The target is a GNAT-family acetyltransferase from Eubacteriales, possibly one domain of a larger protein.

Target sequence: MSAQTGWDAFAIHALREEDLPAVLEIWISANLQAHDFIPEKYWRENLPMVRQMLPQAQVLVCEAEGKIVGFSGIDNGHIEGIFVDAPMRSHGIGKALLNEWKRRFPTLTLCVYEKNKSALAFYLREGFSKVRLQQDEVTGEMEYMMQWPGVKQ

Starting minibinder, 89 residues: MTFEEAKEKFEKFEEEKNLKGLLELLKKMVEEKVEFPPGETLEFIVDDDISIYAAYDPLEGEPLLVYDKNDDGIEVTLEEMAEIIEELQ

This is the structural model for those sequences.
Amino acid sequence: MSAQTGWDAFAIHALREEDLPAVLEIWISANLQAHDFIPEKYWRENLPMVRQMLPQAQVLVCEAEGKIVGFSGIDNGHIEGIFVDAPMRSHGIGKALLNEWKRRFPTLTLCVYEKNKSALAFYLREGFSKVRLQQDEVTGEMEYMMQWPGVKQ
Amino acid sequence: MTFEEAKEKFEKFEEEKNLKGLLELLKKMVEEKVEFPPGETLEFIVDDDISIYAAYDPLEGEPLLVYDKNDDGIEVTLEEMAEIIEELQ
């Protein structure tokens, strides 16, 4: 029996128009917390573009107790991000969102900044491998391209 | 040492709760640069809140180590892992 929020207490569904304000709040707060090595202005200036793009993207949200607590976007097997509301971290929400993508795609890719140590460790334990180290031209920060090769045969 | 030999020892040491054996195995895996199949990780569950992982860094051609506490992991060096394991005992 689950002790706290329990797996059965979460619902994962496609992004709805009504979810957008909560998703955007998570997007900005998670990026500011995880990426303090990038100027805050960068994230805030990109927020209008993200608001415009999210309704057109493939996005799953995670809902618990009537609140959006996390989300993830993907483009043809390339995860654009997994974002979890800070109070709800360490409750398995990130893994749950990632598992939905693993069920839907034969392989997955993503980019993660080298300095985002927590996210890097999360993807490593989840079976992603570093494919290459590259520089993000916009921010100048180093990032890993990572790949999950799919279930093994 | 092969990946399969390392995997068998990980599983055995986890069943025995043998952190000292795990540390010796990790040292050998790093020293020998044991190669993992794509997407493979080895997990040692310490308790409900703590796990130790070994994965492979194909860019450096060697194993890498992750210490995970409360689902918040960090890549650590072998020296750092040795200190962590000493504290867990």
């Amino acid at each position: 029996m689950s002790a706290q929020t329990g797996w059965d207490a979460f619902a994962i569904h496609a992004l709805r128009e009504e979810d957008l304000p909560a998703v955007l709040e998570i997007w900005i707060s998670a990026n500011l917390q995880a990426h303090d090595f990038i100027p805050e202005k960068y994230w805030r200036e990109n927020l209008p573009m993200v608001r415009q793009m999210l309704p057109q993207a493939q996005v799953l949200v995670c809902e618990a107790e009537g609140k959006i607590v996390g989300f993830s976007g993907i483009d043809n097997g390339h995860i654009e991000g997994i974002f979890v509301d800070a109070p709800m971290r360490s409750h398995g929400i990130g893994k749950a969102l990632l598992n939905e993508w693993k069920r839907r795609f034969p392989t997955l890719t993503l980019c993660v900044y080298e300095k985002n140590k927590s996210a890097l460790a999360f993807y490593l334990r989840e079976g992603f491998s570093k494919v290459r180290l590259q520089q993000d031209e916009v921010t100048g920060e180093m990032e890993y391209m990572m790949q999950w090769p799919g279930v093994k045969q | 040492m092969t990946f399969e030999e390392a995997k068998e020892k990980f599983e055995k040491f986890e069943e025995e709760k043998n952190l000292k054996g795990l540390l010796e195995l990790l040292k050998k895996m790093v020293e020998e640069k044991v190669e993992f199949p794509p997407g493979e990780t080895l997990e040692f569950i310490v308790d409900d809140d703590i796990s130790i992982y070994a994965a492979y860094d194909p860019l450096e051609g060697e194993p890498l180590l992750v210490y995970d506490k409360n689902d918040d992991g960090i890549e650590v060096t072998l020296e750092e892992m040795a200190e962590i394991i000493e504290e867990l005992q």

The site on the target spans a helix carrying S118, A121, L124 and R125, strand residues S129 to L133 and Y144, and loop residues S90, G127, P149 and K152. All structures and outcomes here are computed, and no binding has been measured. Each mutant is compared with the parent sequence, the best design so far, and every substitution is in the binder.

Owing to K17G and P58S, the predicted complex weakens. Loop position 17 has no lasting contact with the target in either form. Binder P58, also in a loop, only grazes target K130, whereas serine hydrogen-bonds to its backbone. Both substitutions allow more backbone flexibility, which may cost more than the new bond returns.

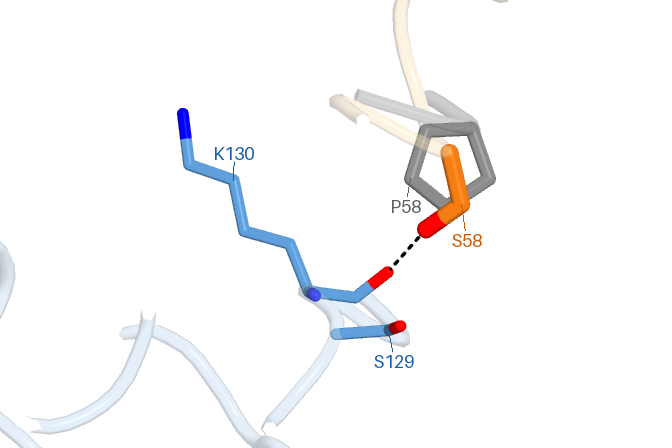
P58S beside target S129 and K130, with the old side chain in gray, the new one in orange and target residues in blue. Here and below, any dashes link polar atoms that lie close in one sampled model; the discussion ignores those that don't recur across predictions.

Next come V66F and E83K, and predicted affinity is about maintained. On the binder's third strand, valine rests against target L124, and the larger phenylalanine also reaches A121. Helix position 83 stays out of the interface. Binder Y53 gains a hydrogen bond to the backbone of target A121, but binder L59, L64 and D72 each lose a contact, so gains and losses may cancel. Neither substitution is kept.

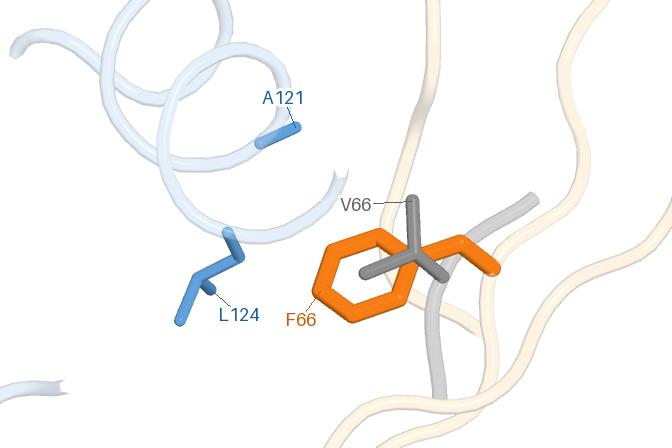
V66F with target A121 and L124.

The pair G39K and L59R seems to hurt predicted binding severely. In the parent sequence, G39 lies just against target G127 and P149, while L59 nestles among target K130, V131, R132 and Y144. The mutant cannot be placed reliably, so its contacts are unknown. Adding positive charges opposite an already basic surface is a plausible cause.

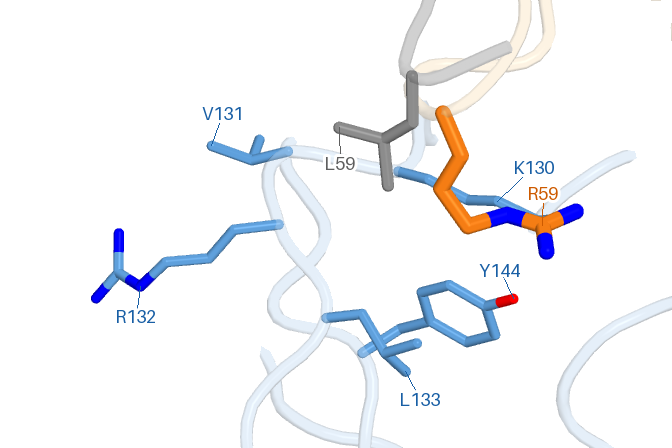
L59R laid onto the pose of the parent sequence, with target K130, V131, R132, L133 and Y144.

With G39D and Y53N, the modelled complex seems far more loosely bound. Again no dependable pose emerges. Aspartate adds bulk and charge where glycine skims target G127 and P149, and asparagine removes the second-strand ring that lies against target R125. Either crowding in the loop or lost packing could be responsible.

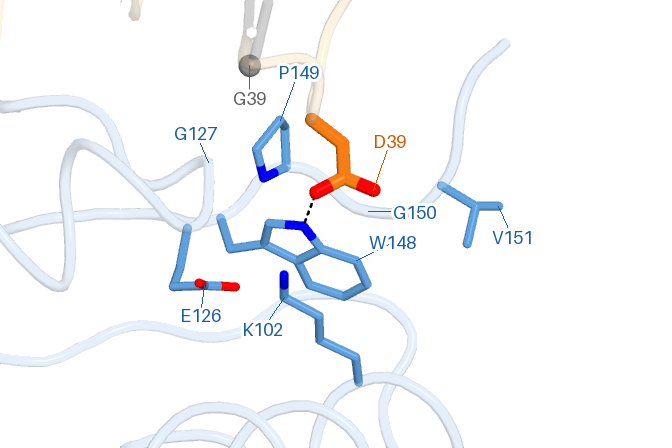
G39D with nearby target residues, including E126, G127, W148 and P149.

For D68S with D71Y, the computed effect is strongly unfavorable for binding. These aspartates, on the binder's third and fourth strands, both form salt bridges with target R125. Serine hardly reaches the arginine, while tyrosine makes a backbone hydrogen bond to it and leans on target S90 and H91. The neutral contacts appear to be a poor exchange for charge pairing.

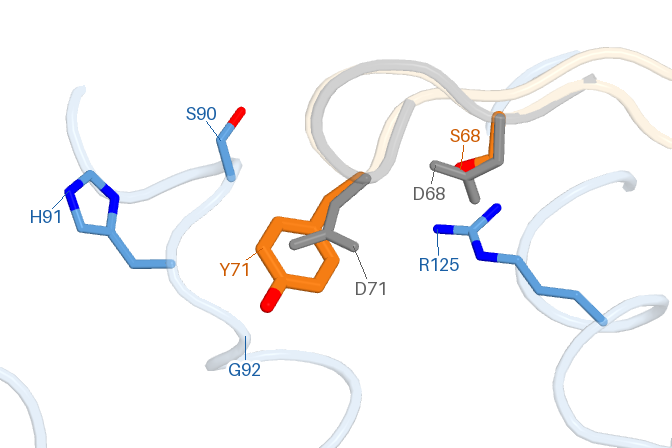
D68S and D71Y with target S90, H91, G92 and R125.

The mutant carrying T41P and I74V is predicted to behave as an improved binder. Threonine in the binder loop only brushes target L124, R125 and G127, whereas proline settles against R125 and G127. Position 74, on the fourth strand, has a marginal contact with target A121 before and after. A better-seated, stiffer loop is the likelier explanation, although the two effects are not separated. Both substitutions enter the parent sequence.

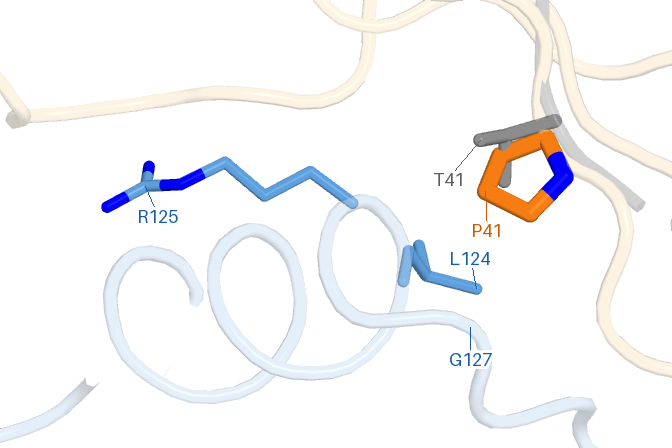
T41P with target L124, R125 and G127.

Owing to E40K and D57E, the predicted complex weakens greatly. In the parent sequence, loop residue E40 pairs with target K152, and second-strand D57 pairs with target K130. The mutant has no trustworthy pose to inspect. Lysine may turn attraction into repulsion, and glutamate, though still acidic, may be too long for the original geometry.

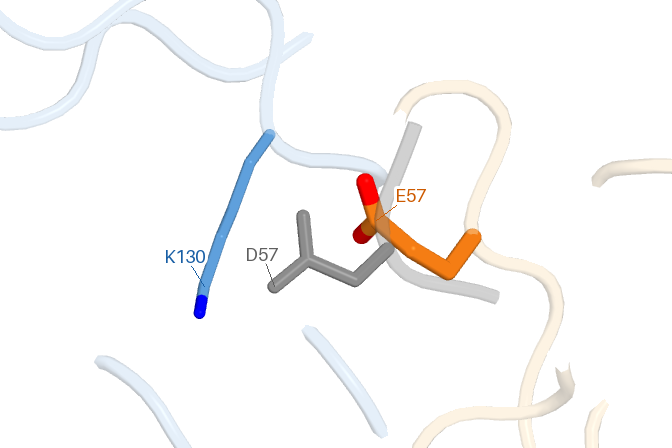
D57E with target K130.

Next come P38D and G39S, and predicted affinity worsens. Aspartate trades the proline's packing against target P149 for a salt bridge with target K152. Serine now contacts that P149 and hydrogen-bonds to the backbone of target G127, but binder P41 loses its hold on G127. The shape of the proline-glycine loop may matter more than the added polar bonds.

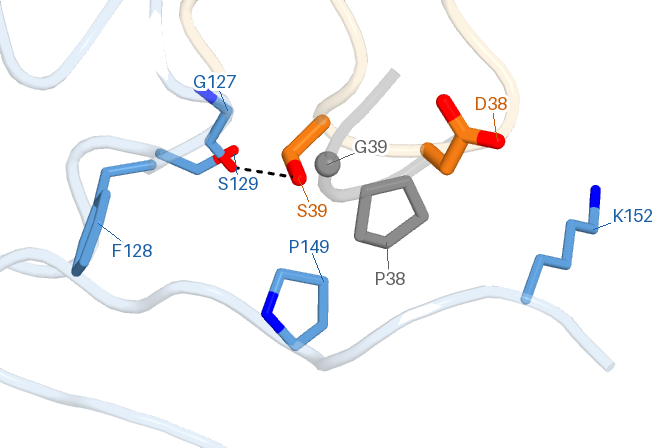
P38D and G39S with target G127, F128, S129, P149 and K152.

The pair P38I and E75D seems to hurt predicted binding badly. Isoleucine preserves the contact with target P149 and adds a backbone hydrogen bond to target K152. On the fourth strand, shortening E75 breaks its salt bridge with target K130, leaving only faint contact with target K117 and L120. That lost pair and the loss of proline's rigidity are both possible causes.

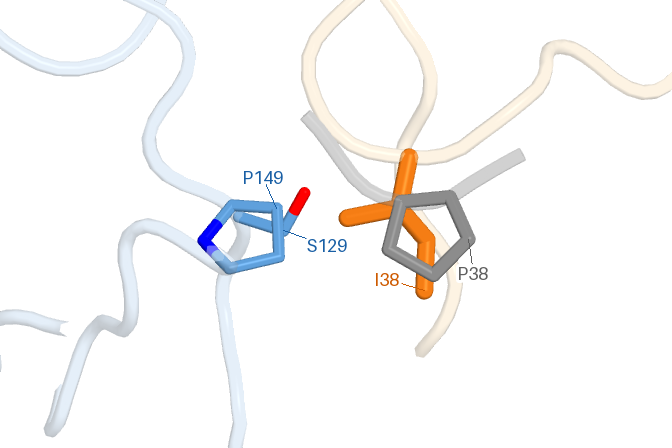
P38I with target S129 and P149.

With L64P and D71A, the modelled complex seems much more loosely bound. Position 64 still meets target L124, and position 71 still meets target S90. Some packing is gained elsewhere, but binder N70 and D72 lose their hydrogen bonds to target S90 and S118. Proline lacks the amide hydrogen used in strand pairing and may distort the third strand, while alanine removes a negative charge near target R125.

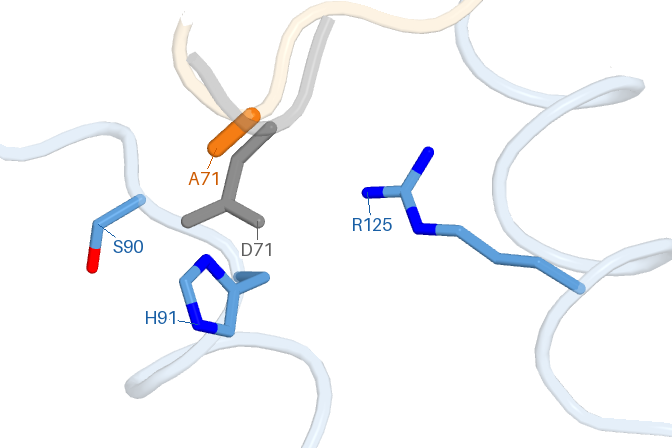
D71A with target S90, H91 and R125.

For P38E with G73L, the computed effect is unfavorable for binding. Glutamate lies against target P149, as proline does. On the fourth strand, leucine presses on target A121 and R125, which glycine scarcely reaches, and neighboring binder D72 loses its hydrogen bond to target S118. The added bulk may displace the strand, or the loop may suffer without its proline.

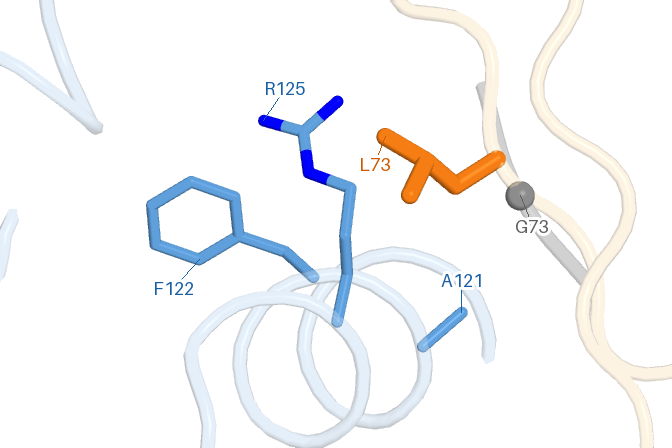
G73L with target A121, F122 and R125.

The mutant carrying Y53F and V66F is predicted to behave as a stronger binder. Without its hydroxyl, ring 53 contacts target L124 as well as R125, and F66 extends from target L124 to A121. Binder A55 joins the packing on L124, E43 gains a salt bridge with target R125, and D57 adds packing against target K130. In exchange, binder L59 leaves target V131, L64 leaves target L124, and E75 no longer pairs with target K130.

Because V66F is roughly neutral alongside E83K in the starting background, the gain may come from Y53F or from the two rings forming a nonpolar patch together. Both substitutions enter the parent sequence.

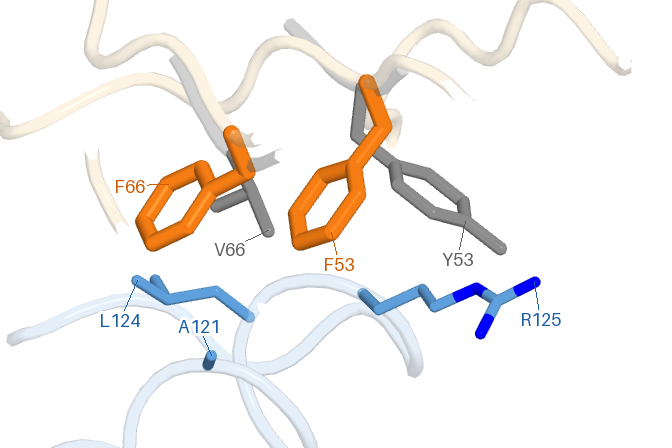
Y53F and V66F with target A121, L124 and R125.

Owing to P58Q and L59Y, the predicted complex weakens. Binder P58 rests on target K130 in this parent sequence, but glutamine only skims S129 and K130. Tyrosine keeps the leucine's contact with target R132 and reaches L133, while giving up K130 and Y144. The compact nonpolar pair appears to fit this part of the target sheet better.

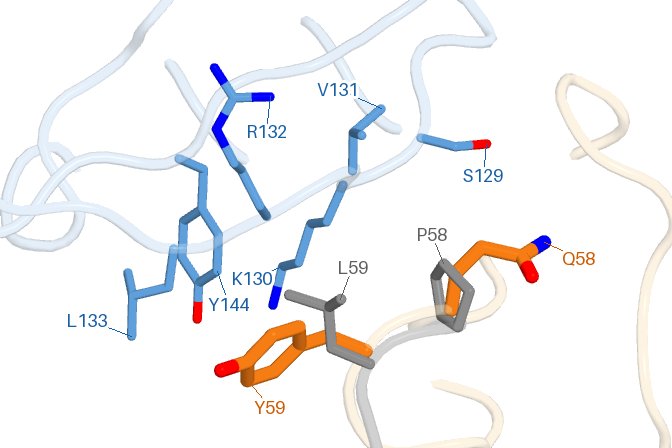
P58Q and L59Y with target S129 to L133 and Y144.

Next come D49Q and D57Q, and predicted affinity worsens sharply. Loop position 49 makes no persistent target contact either way. Q57 touches target L124 and K130 and hydrogen-bonds to the K130 backbone, but the aspartate's salt bridge is gone. Binder E60 picks up a salt bridge to that lysine, while binder A55 and P58 lose their packing. This suggests that the placement of the charge matters, although the binder's reduced overall negative charge could also contribute.

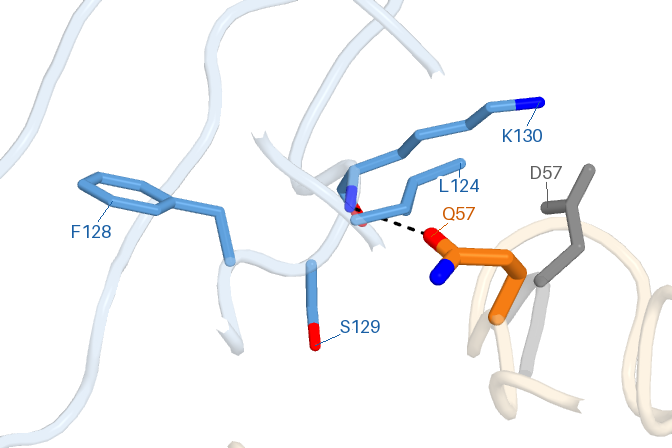
D57Q with target L124, F128, S129 and K130.

With P41I and F53Y, the modelled complex seems more loosely bound. Isoleucine retains contact with target R125 but not G127. Tyrosine stays on target R125 and hydrogen-bonds to the backbone of target A121, yet both it and binder A55 come off target L124. Covering that leucine may be worth more than the hydrogen bond, though the loop substitution could equally account for the decline.

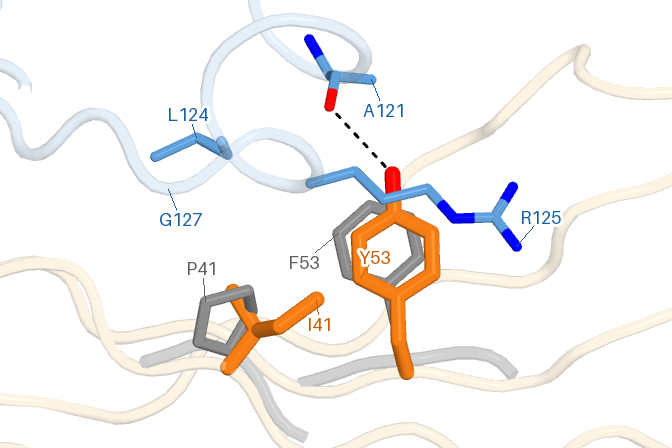
P41I and F53Y with target A121, L124, R125 and G127.

The best design overall carries T41P, Y53F, V66F and I74V. It is predicted to bind far better than the starting design, and its interface is modelled with confidence.

Final sequence: MTFEEAKEKFEKFEEEKNLKGLLELLKKMVEEKVEFPPGEPLEFIVDDDISIFAAYDPLEGEPLLFYDKNDDGVEVTLEEMAEIIEELQ

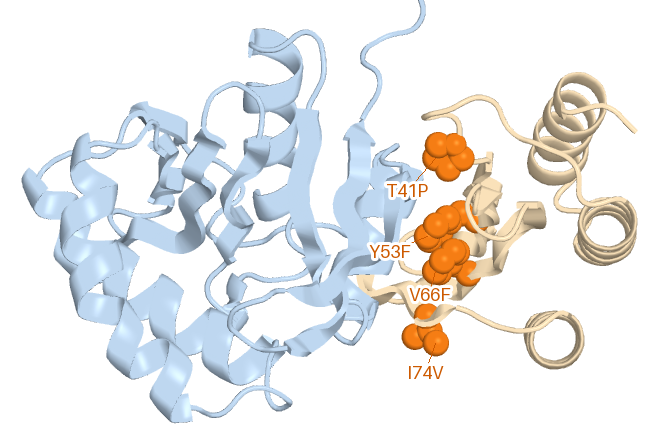
The whole final complex, with the target in pale blue, the binder in pale orange and side chains that differ from the start as orange spheres.

Against this target, the predictions favor a nonpolar center surrounded by acidic side chains, with the caution that paired substitutions leave each position's role an inference. At the center, binder F53, A55 and F66 cover target L124, with the rings extending to R125 and A121. Around them, binder E43, D68 and D71 pair with target R125, D57 with target K130, and E40 with target K152. Binder N70 and D72 add hydrogen bonds to target S90 and S118.

In the binder loops, the predictions favor compact, shape-setting residues: P38 against target P149, glycine at 39, P41 against target R125 and G127, and P58 with L59 over target K130, the leucine also reaching R132 and Y144. They argue against positive charges in these loops, neutralizing the acids that face target R125 and K130, placing proline in the third strand, and enlarging the binder glycines at 39 or 73. A new hydrogen bond is not favored when it comes at the expense of established packing or a salt bridge.